The binder covered a largely helical surface of a bacterial diguanylate cyclase, where aromatic and methionine side chains lay among lysines and acidic residues, with strands and loops at the edge. It was a minibinder of 67 residues, folded into three helices behind a short N-terminal loop. All structures and outcomes here were computed, and none was tested experimentally.

Target sequence: MAEDNILEIFQGATKNLVNSVLDQVQDAVVWLNKDRKVVYWNKSAEHISGRDGAAMLGKACFEEPAMFVDFGGVNVCRDKCPVAMTLKDGAPRTLDVYLQHKAGFRMPTSLRIIPVLKDDGGIIGAVETFTSTAPKVTLPLGLAELEKMGLVETETGIPSKQYLEMTLNTRIMEFQKYALPFGLIYVDIDNYGKILEKHGRFNSAKIIRTVARTLHKNIRFFDIVGRWSTEEFLVVLLNIDDSRLDIVANKLRLLIAESYITTETGMLNATVSMGASIVLRYDTVESLIKRGEQLMMHSKWLGKNRVSMSFVQKEMA

Starting binder: MKRYHEMTLEEKQLLSDLFDEQRERTAGMSLEEKIKEFAKAVKELGEKHQLAIIEYADKVEEEVNEQ

This is the structural model for those sequences.
């Protein structure tokens, strides 16, 4: 009964159905024709590589800048291209390579190359499948994808509270499983209640958007900022230690402190107070956020417009 | 009780103003005295408005005393 229903569903299956399935698999799938040019690029290939599929169509695997490089950074298709070899002999191949992400960093990657055959056995192309061999890192979704999923906060155009929660759950799991460190910065605009009372809703909203934009434009592409509440933001920073977290937090704070909006009566500025912490061994998402919140309150007690990473700071000897 | 995140803007501003007032009032005191006065004021505010800031005040006292 279920098998009959399955066969009826797939009767008359089209190219669109096959492509729909390939877009749902976790592994990147790329089809190359016999000239080694891209004819198909699934959604996972876009996510893993940071490269738009439409822009990749028609590009050859041997073109520069290289998509796959060896340990020395040399295009794997330069001399003994594994795709060309598979197109010639029909033998599948598996390699450990580095994917050059569109953002410029290299990811260790397992690459498999499989010939595409006609009914008569002739080779008409190859399929590349690849996955990151660094499974301890989940890269963030781009804003376009997040917007389609309803995970962008509309007033600021940055990730929503829901996406922050999803991200923190993922980072906690990666830390627990792989010991992959990350940091949190809890950000709150100083005296926002007074700003709203004195300068009104429109000017206060401009300040919110300016803070959000400043944070978002000054973090790395694999870091996340999102709106936690009205005047609160969280920044989640991958692969960071205490000293670098302090530097990044203070850089962001100073950029905000030097920013301003123009009002009808002049320029208006706001500062932020921050609590920053790396993840600790037994943290939950809730305990990490709570500690960041309390450190942020501590910054306000110490005079505002500052970063706290502990509740007591030692003086230098 | 309400954590800072759950507080209204008015409650957040009240806490912010308390921090400023306590910092000014205690400016001439020793660090130990500042922390005792701060913790007392924060705990009173937290009890009055049912805010979960008493735990923060306790944490500040504990970590300073461990210096």
């Amino acid at each position: 009964m279920a098998e009959d229903n399955i066969l009826e569903i797939f009767q008359g299956a089209t190219k669109n159905l096959v492509n729909s399935v390939l877009d749902q698999v976790q592994d990147a799938v790329v089809w190359l024709n016999k000239d080694r040019k891209v004819v198909y690029w699934n959604k996972s290939a876009e996510h893993i590589s940071g490269r738009d599929g439409a822009a990749m169509l028609g590009k050859a695997c041997f073109e520069e800048p290289a998509m796959f490089v060896d340990f020395g950074g040399v295009n794997v298709c330069r001399d003994k291209c594994p795709v060309a070899m598979t197109l010639k002999d029909g033998a599948p191949r598996t390699l450990d390579v580095y994917l050059q992400h569109k953002a410029g960093f290299r990811m260790p990657t397992s690459l498999r190359i499989i010939p595409v055959l006609k009914d008569d056995g002739g080779i008409i192309g190859a399929v590349e499948t690849f996955t990151s061999t660094a499974p301890k890192v989940t890269l963030p979704l781009g804003l376009a994808e997040l917007e389609k999923m309803g995970l962008v906060e509309t007033e600021t155009g940055i990730p929503s509270k829901q996406y922050l929660e999803m991200t923190l759950n993922t980072r906690i799991m990666e830390f627990q499983k792989y010991a992959l460190p990350f940091g949190l910065i809890y950000v709150d605009i100083d005296n926002y209640g007074k700003i709203l009372e004195k300068h009104g809703r429109f000017n206060s909203a401009k300040i919110i958007r300016t803070v959000a934009r400043t944070l978002h434009k000054n973090i790395r592409f694999f870091d996340i900022v999102g709106r936690w509440s009205t005047e609160e933001f969280l920044v989640v920073l991958l692969n960071i230690d205490d000293s670098r977290l302090d530097i990044v937090a203070n850089k962001l704070r100073l950029l905000i402190a030097e920013s301003y909006i123009t009002t009808e009566t002049g320029m208006l500025n706001a500062t932020v107070s921050m609590g920053a912490s790396i993840v600790l061994r037994y943290d939950t998402v809730e305990s990490l956020i709570k500690r960041g919140e309390q450190l942020m309150m501590h910054s306000k007690w110490l005079g505002k417009n500052r970063v706290s990473m502990s509740f007591v700071q030692k003086e230098m000897a | 009780m309400k954590r800072y995140h759950e507080m209204t803007l008015e409650e957040k501003q009240l806490l912010s103003d308390l921090f400023d007032e306590q910092r000014e009032r205690t400016a001439g005191m020793s660090l130990e005295e500042k922390i005792k006065e701060f913790a007392k004021a924060v705990k009173e505010l937290g009890e009055k408005h049912q805010l979960a800031i008493i735990e923060y005040a306790d944490k500040v006292e504990e970590e300073v005393n461990e210096q």

Below, residues numbered up to 67 belong to the binder, and those above 160 to the target.

The first trial combined R23→E and Y56→V. R23, on helix 1, had hydrogen-bonded to the backbone of K300 and W301, while Y56, on helix 3, had lain against Q294, M297, H298 and F311 and hydrogen-bonded to H298. The variant was predicted to bind less tightly than the starting design. E23 only grazed G303, and V56 fell out of contact. Glutamate cannot donate hydrogen bonds to backbone carbonyls, and valine was probably too short.

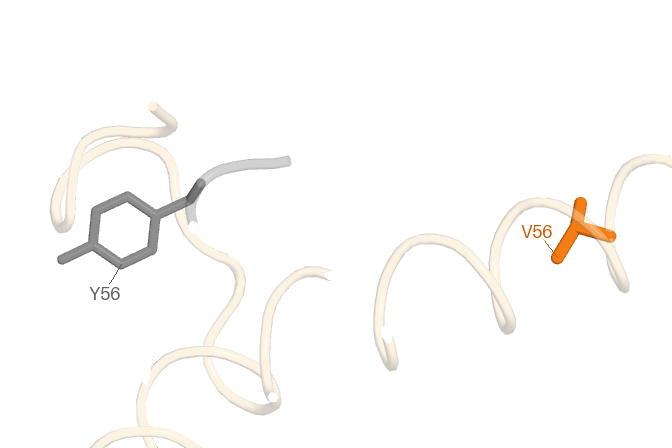
Y56→V, with the old binder laid onto the new pose and no target residue close enough to draw; close-ups show old side chains in gray, new ones in orange and target residues in blue. In every panel, a dashed line is a polar contact in that particular model; the description keeps to bonds found in a majority of the models.

Trial 2 tried Y4→D, L9→I and R23→N. Y4, in the N-terminal loop, had nestled among D188, E232, E293, M296 and M297, L9 had touched Y192, and R23 had held the target backbone. Together the changes shifted predicted binding very unfavorably. The binder could not be placed reliably, though an aspartate among target carboxylates was a plausible cause.

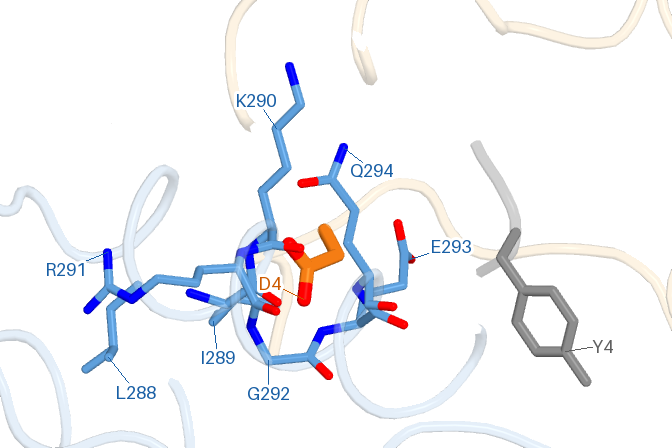
Y4→D near target K290, E293 and Q294, with the variant laid onto the earlier design's pose.

Trial 3 made Q13→E, F19→T and F38→W. On helix 1, Q13 had hydrogen-bonded to N191 and the G193–K194 backbone, and F19 had covered M297, K300 and W301. F38, on helix 2, had also met W301. The computed verdict was strongly unfavorable, and no dependable pose emerged. Shrinking one ring and enlarging the other may have spoiled the fit around W301.

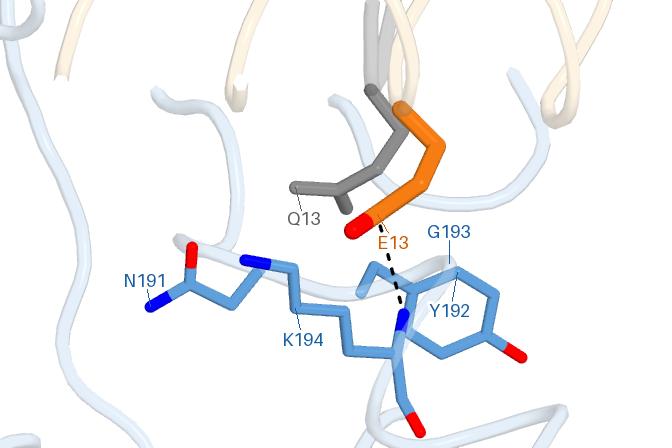
Q13→E with target N191, Y192, G193 and K194.

Trial 4 paired Y4→D, in the acid-lined pocket, with K12→R on helix 1, where lysine had formed salt bridges to E231 and E232. The predicted call was far worse. R12 kept those bridges and added D188 and S229, but D4 made no lasting contact and H5 left W228. The richer polar network apparently could not replace the ring.

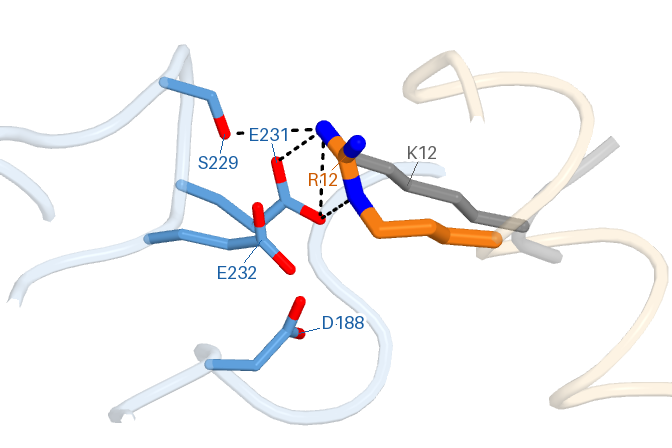
K12→R with target D188, S229, E231 and E232.

Trial 5 brought S16→D and I35→V. S16, on helix 1, had hydrogen-bonded to N191 and K304, and I35, on helix 2, had rested on W301. This variant was predicted to bind more tightly and became the current lead. Both new residues only brushed the target, so their own contacts did not explain the gain. Elsewhere, R3 settled against K290 and E293.

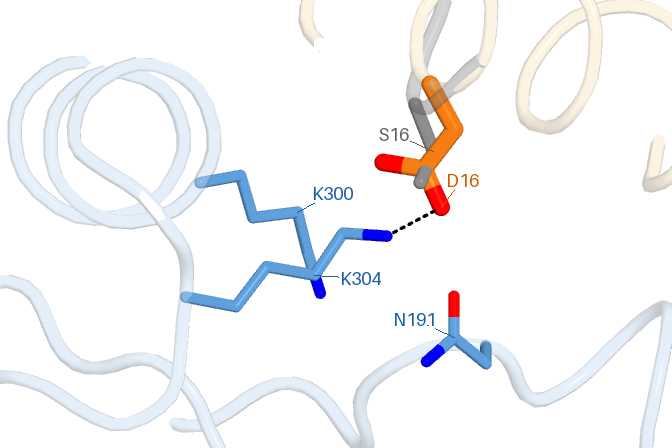
S16→D with target N191, K300 and K304.

Trial 6 tested R3→Y and Y56→E, replacing the loop's salt bridge to E293 and the ring that lay across M297, H298 and F311. Placed in the current lead, the pair moved modelled binding sharply for the worse, leaving the pose uncertain. Tyrosine lacks the charge to pair with E293, and glutamate probably suited the partly nonpolar patch poorly.

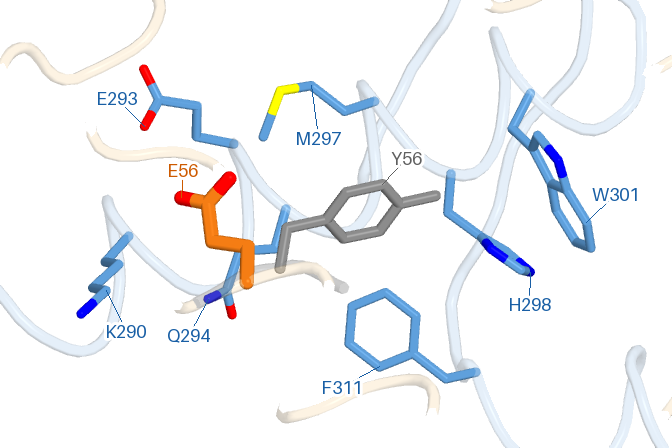
Y56→E with target Q294, M297, H298, W301 and F311.

Trial 7 combined D20→E, R23→Y and F38→K. D20, on helix 1, had been only loosely touching K304, R23 had bonded to the K300–W301 backbone, and F38 had leaned on W301. The predicted verdict was unfavorable. E20 gained a salt bridge to K304, and K38 lay along W301 and bonded to its backbone, but Y23 merely skimmed L302 and G303. Losing arginine's hydrogen bonds may have outweighed the gains.

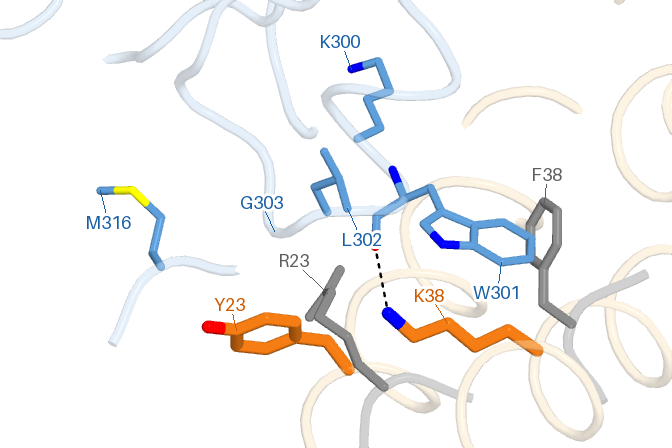
R23→Y and F38→K with target K300, W301, L302 and G303.

Trial 8 made R3→K and R23→I, exchanging the arginines that had engaged E293 and the K300–W301 backbone. The computed call was much worse. K3 hardly reached E293, and I23 touched W301 without hydrogen bonding. Both sites may have needed arginine's reach and its broad, hydrogen-donating tip, although the two effects could not be separated.

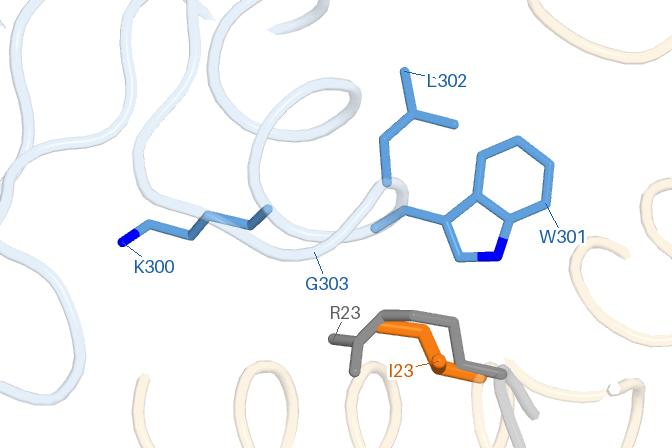
R23→I with target K300, W301, L302 and G303.

Trial 9 tried Y4→W and R23→Q, at the ring beside M296 and M297 and the arginine bonded to K300 and W301. The variant was expected to bind less tightly than the current lead. W4 filled the pocket and hydrogen-bonded to D188 and E232, while Q23 kept the bond to W301 but lost that to K300. That loss could explain the result, but so could the larger ring, since neighboring H5 switched partners.

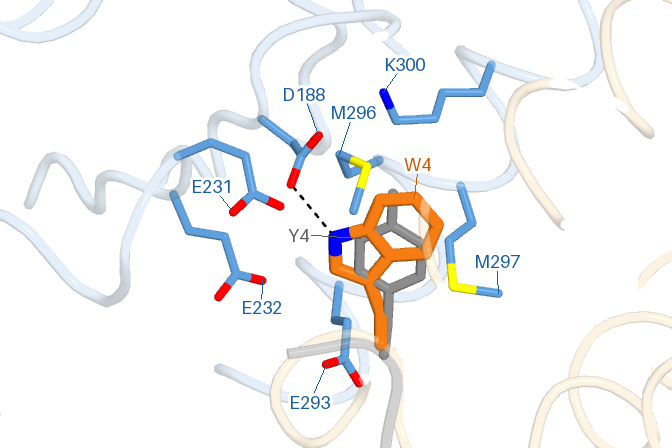
Y4→W with target D188, E232, E293, M296, M297 and K300.

Trial 10 paired Q13→E with E66→K. Q13 had by then been simply resting against K194, and E66, on helix 3, had been clear of the target. The changes shifted predicted binding favorably and were carried forward. E13 lay against G193 and hydrogen-bonded to the K194 backbone, despite the like charge of nearby E197, while K66 stayed out of contact. The backbone bond was the visible candidate for the gain. The result also suggested that F19→T or F38→W had caused the trouble in trial 3.

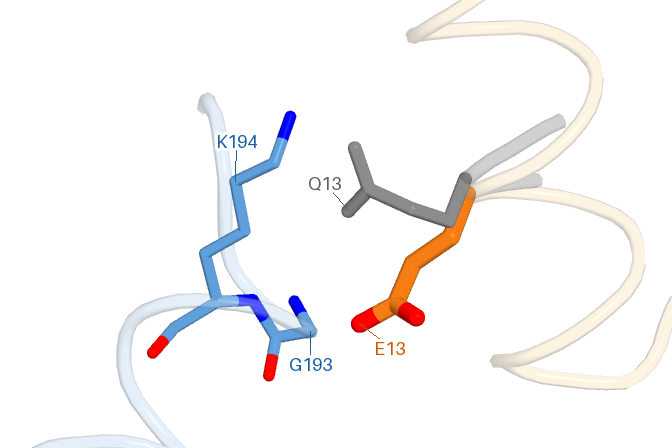
Q13→E with target G193 and K194.

Trial 11 made D16→S, Q22→L and F38→H. In the current lead, D16 had formed a salt bridge with K304, Q22 on helix 1 had no stable partner, and F38 had touched W301. The modelled verdict was favorable, and this became the current lead. S16 hydrogen-bonded to K304, L22 grazed W301, and H38 kept a ring against it. L15 also met M297, and the Y4–D188 and K12–E232 interactions returned, so the benefit may have come from better overall seating.

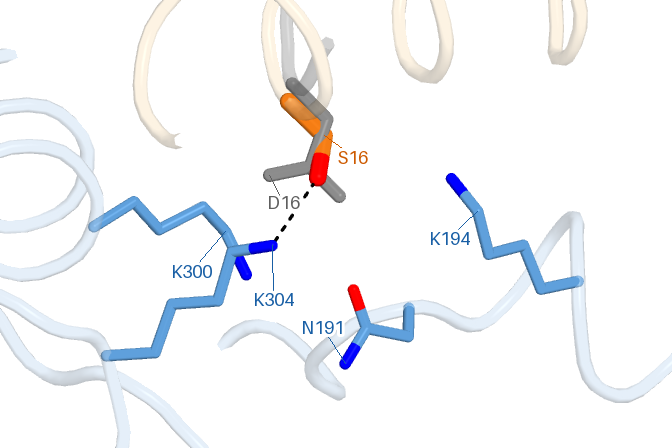
D16→S with target N191, K194, K300 and K304.

Trial 12 tested R3→I and L22→Y. R3 had lain along K290 and paired with E293, and L22 had sat at the fringe of W301. The predicted call was far worse. I3 scarcely touched E293, Y22 made no lasting contact, and R23 no longer lay against W301. The lost salt bridge was a likely cost, and the bulky tyrosine may have disturbed its neighbor.

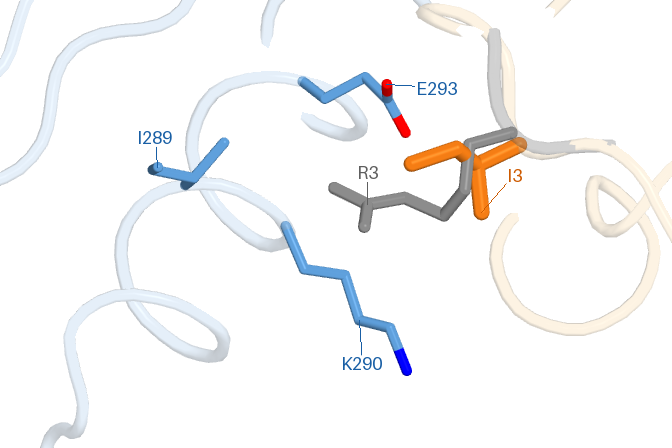
R3→I with target I289, K290 and E293.

Trial 13 combined L15→Y, Y56→V and E63→D. L15 had touched M297 from helix 1, Y56 had spanned Q294 to F311, and E63 had rested on F311 from helix 3. The variant was predicted to bind far less tightly. None of the new side chains held on to the target. The shorter ones probably could not reach, while tyrosine may have fitted poorly in leucine's place.

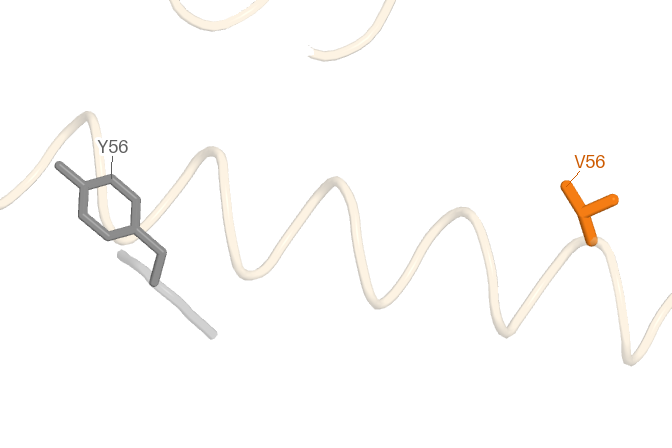
Y56→V, with the old binder laid onto the new pose and no target residue near enough to draw.

Trial 14 brought R23→K, E55→L and Y56→F. R23 had bonded to the K300–W301 backbone, E55 on helix 3 had paired with K290, and Y56 had hydrogen-bonded to H298. In the current lead, these changes shifted computed binding strongly in the unfavorable direction. K23 kept only G303, L55 grazed Q294, and F56 lay against M297, H298 and W301 without hydrogen bonds. Retaining charge at 23 and a ring at 56 was apparently not enough when all these polar links went together.

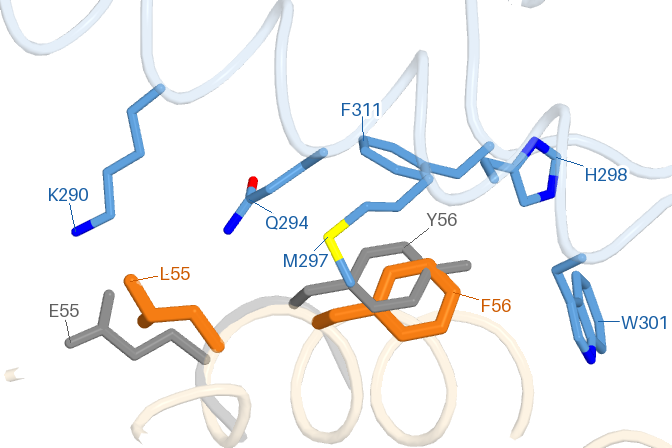
Y56→F and E55→L with target K290, Q294, M297, H298, W301 and F311.

Trial 15 paired H38→F, beside W301, with V64→F on helix 3, where valine had touched V312. The predicted verdict was neutral, and the current lead was kept. F38 met W301 as histidine had, and F64 lost touch with the target. Unless the effects cancelled, either ring served at 38 and the V312 contact mattered little.

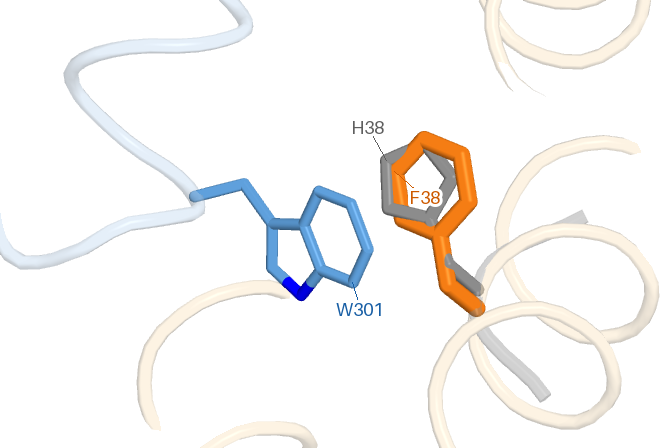
H38→F with target W301.

Trial 16 made R3→H, E13→K and L15→D. R3 had paired with E293, E13 had bonded to the G193–K194 backbone, and L15 had lain against M297. The computed call was far worse, with no trustworthy pose. Histidine was probably a weak partner for E293, lysine could not accept backbone hydrogen bonds, and aspartate put a charge on a nonpolar contact.

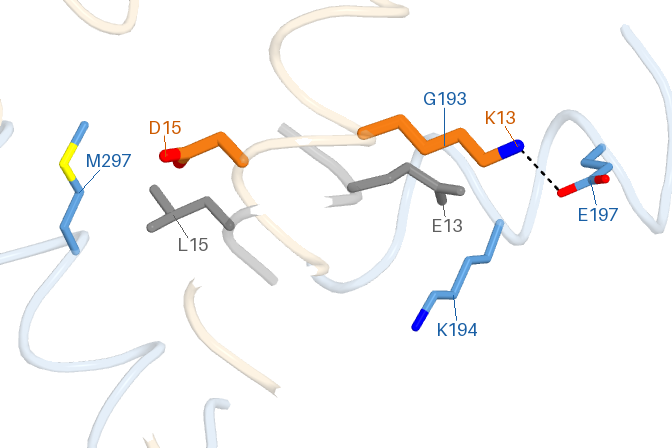
E13→K and L15→D with target G193, K194, E197 and M297.

The best design overall was the one from trial 11, with a confidently modelled interface and far better predicted binding than the start. It carried Q13→E, Q22→L, I35→V, F38→H and E66→K, position 16 having returned to serine.

Final binder: MKRYHEMTLEEKELLSDLFDELRERTAGMSLEEKVKEHAKAVKELGEKHQLAIIEYADKVEEEVNKQ

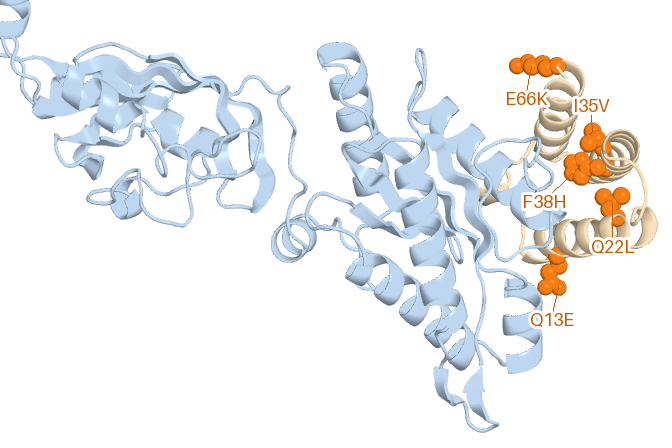
The final complex, with the target in pale blue, the binder in pale orange and side chains that differ from the start as orange spheres.

Because changes always came in groups, the preferences at single positions remained inferences. The predictions favored covering the target's M296, M297, H298, W301 and F311 with tyrosines at binder positions 4 and 56, phenylalanine at 19, leucine at 15 and a modest ring, histidine or phenylalanine, at 38. The tyrosines offered both a flat surface and hydrogen bonds, to D188 and H298.

Around that center, the predictions favored arginine at 3 for E293 and at 23 for the K300–W301 backbone, and glutamate at 13 for the G193–K194 backbone. The best design also matched the target's charges, with K12 facing E231 and E232, and D17, D20 and E55 facing K194, K304 and K290. They disfavored designs that shrank the central aromatics, put acids at 4, 15 or 56, or replaced either arginine, even with lysine. New contacts at the rim did not rescue such designs.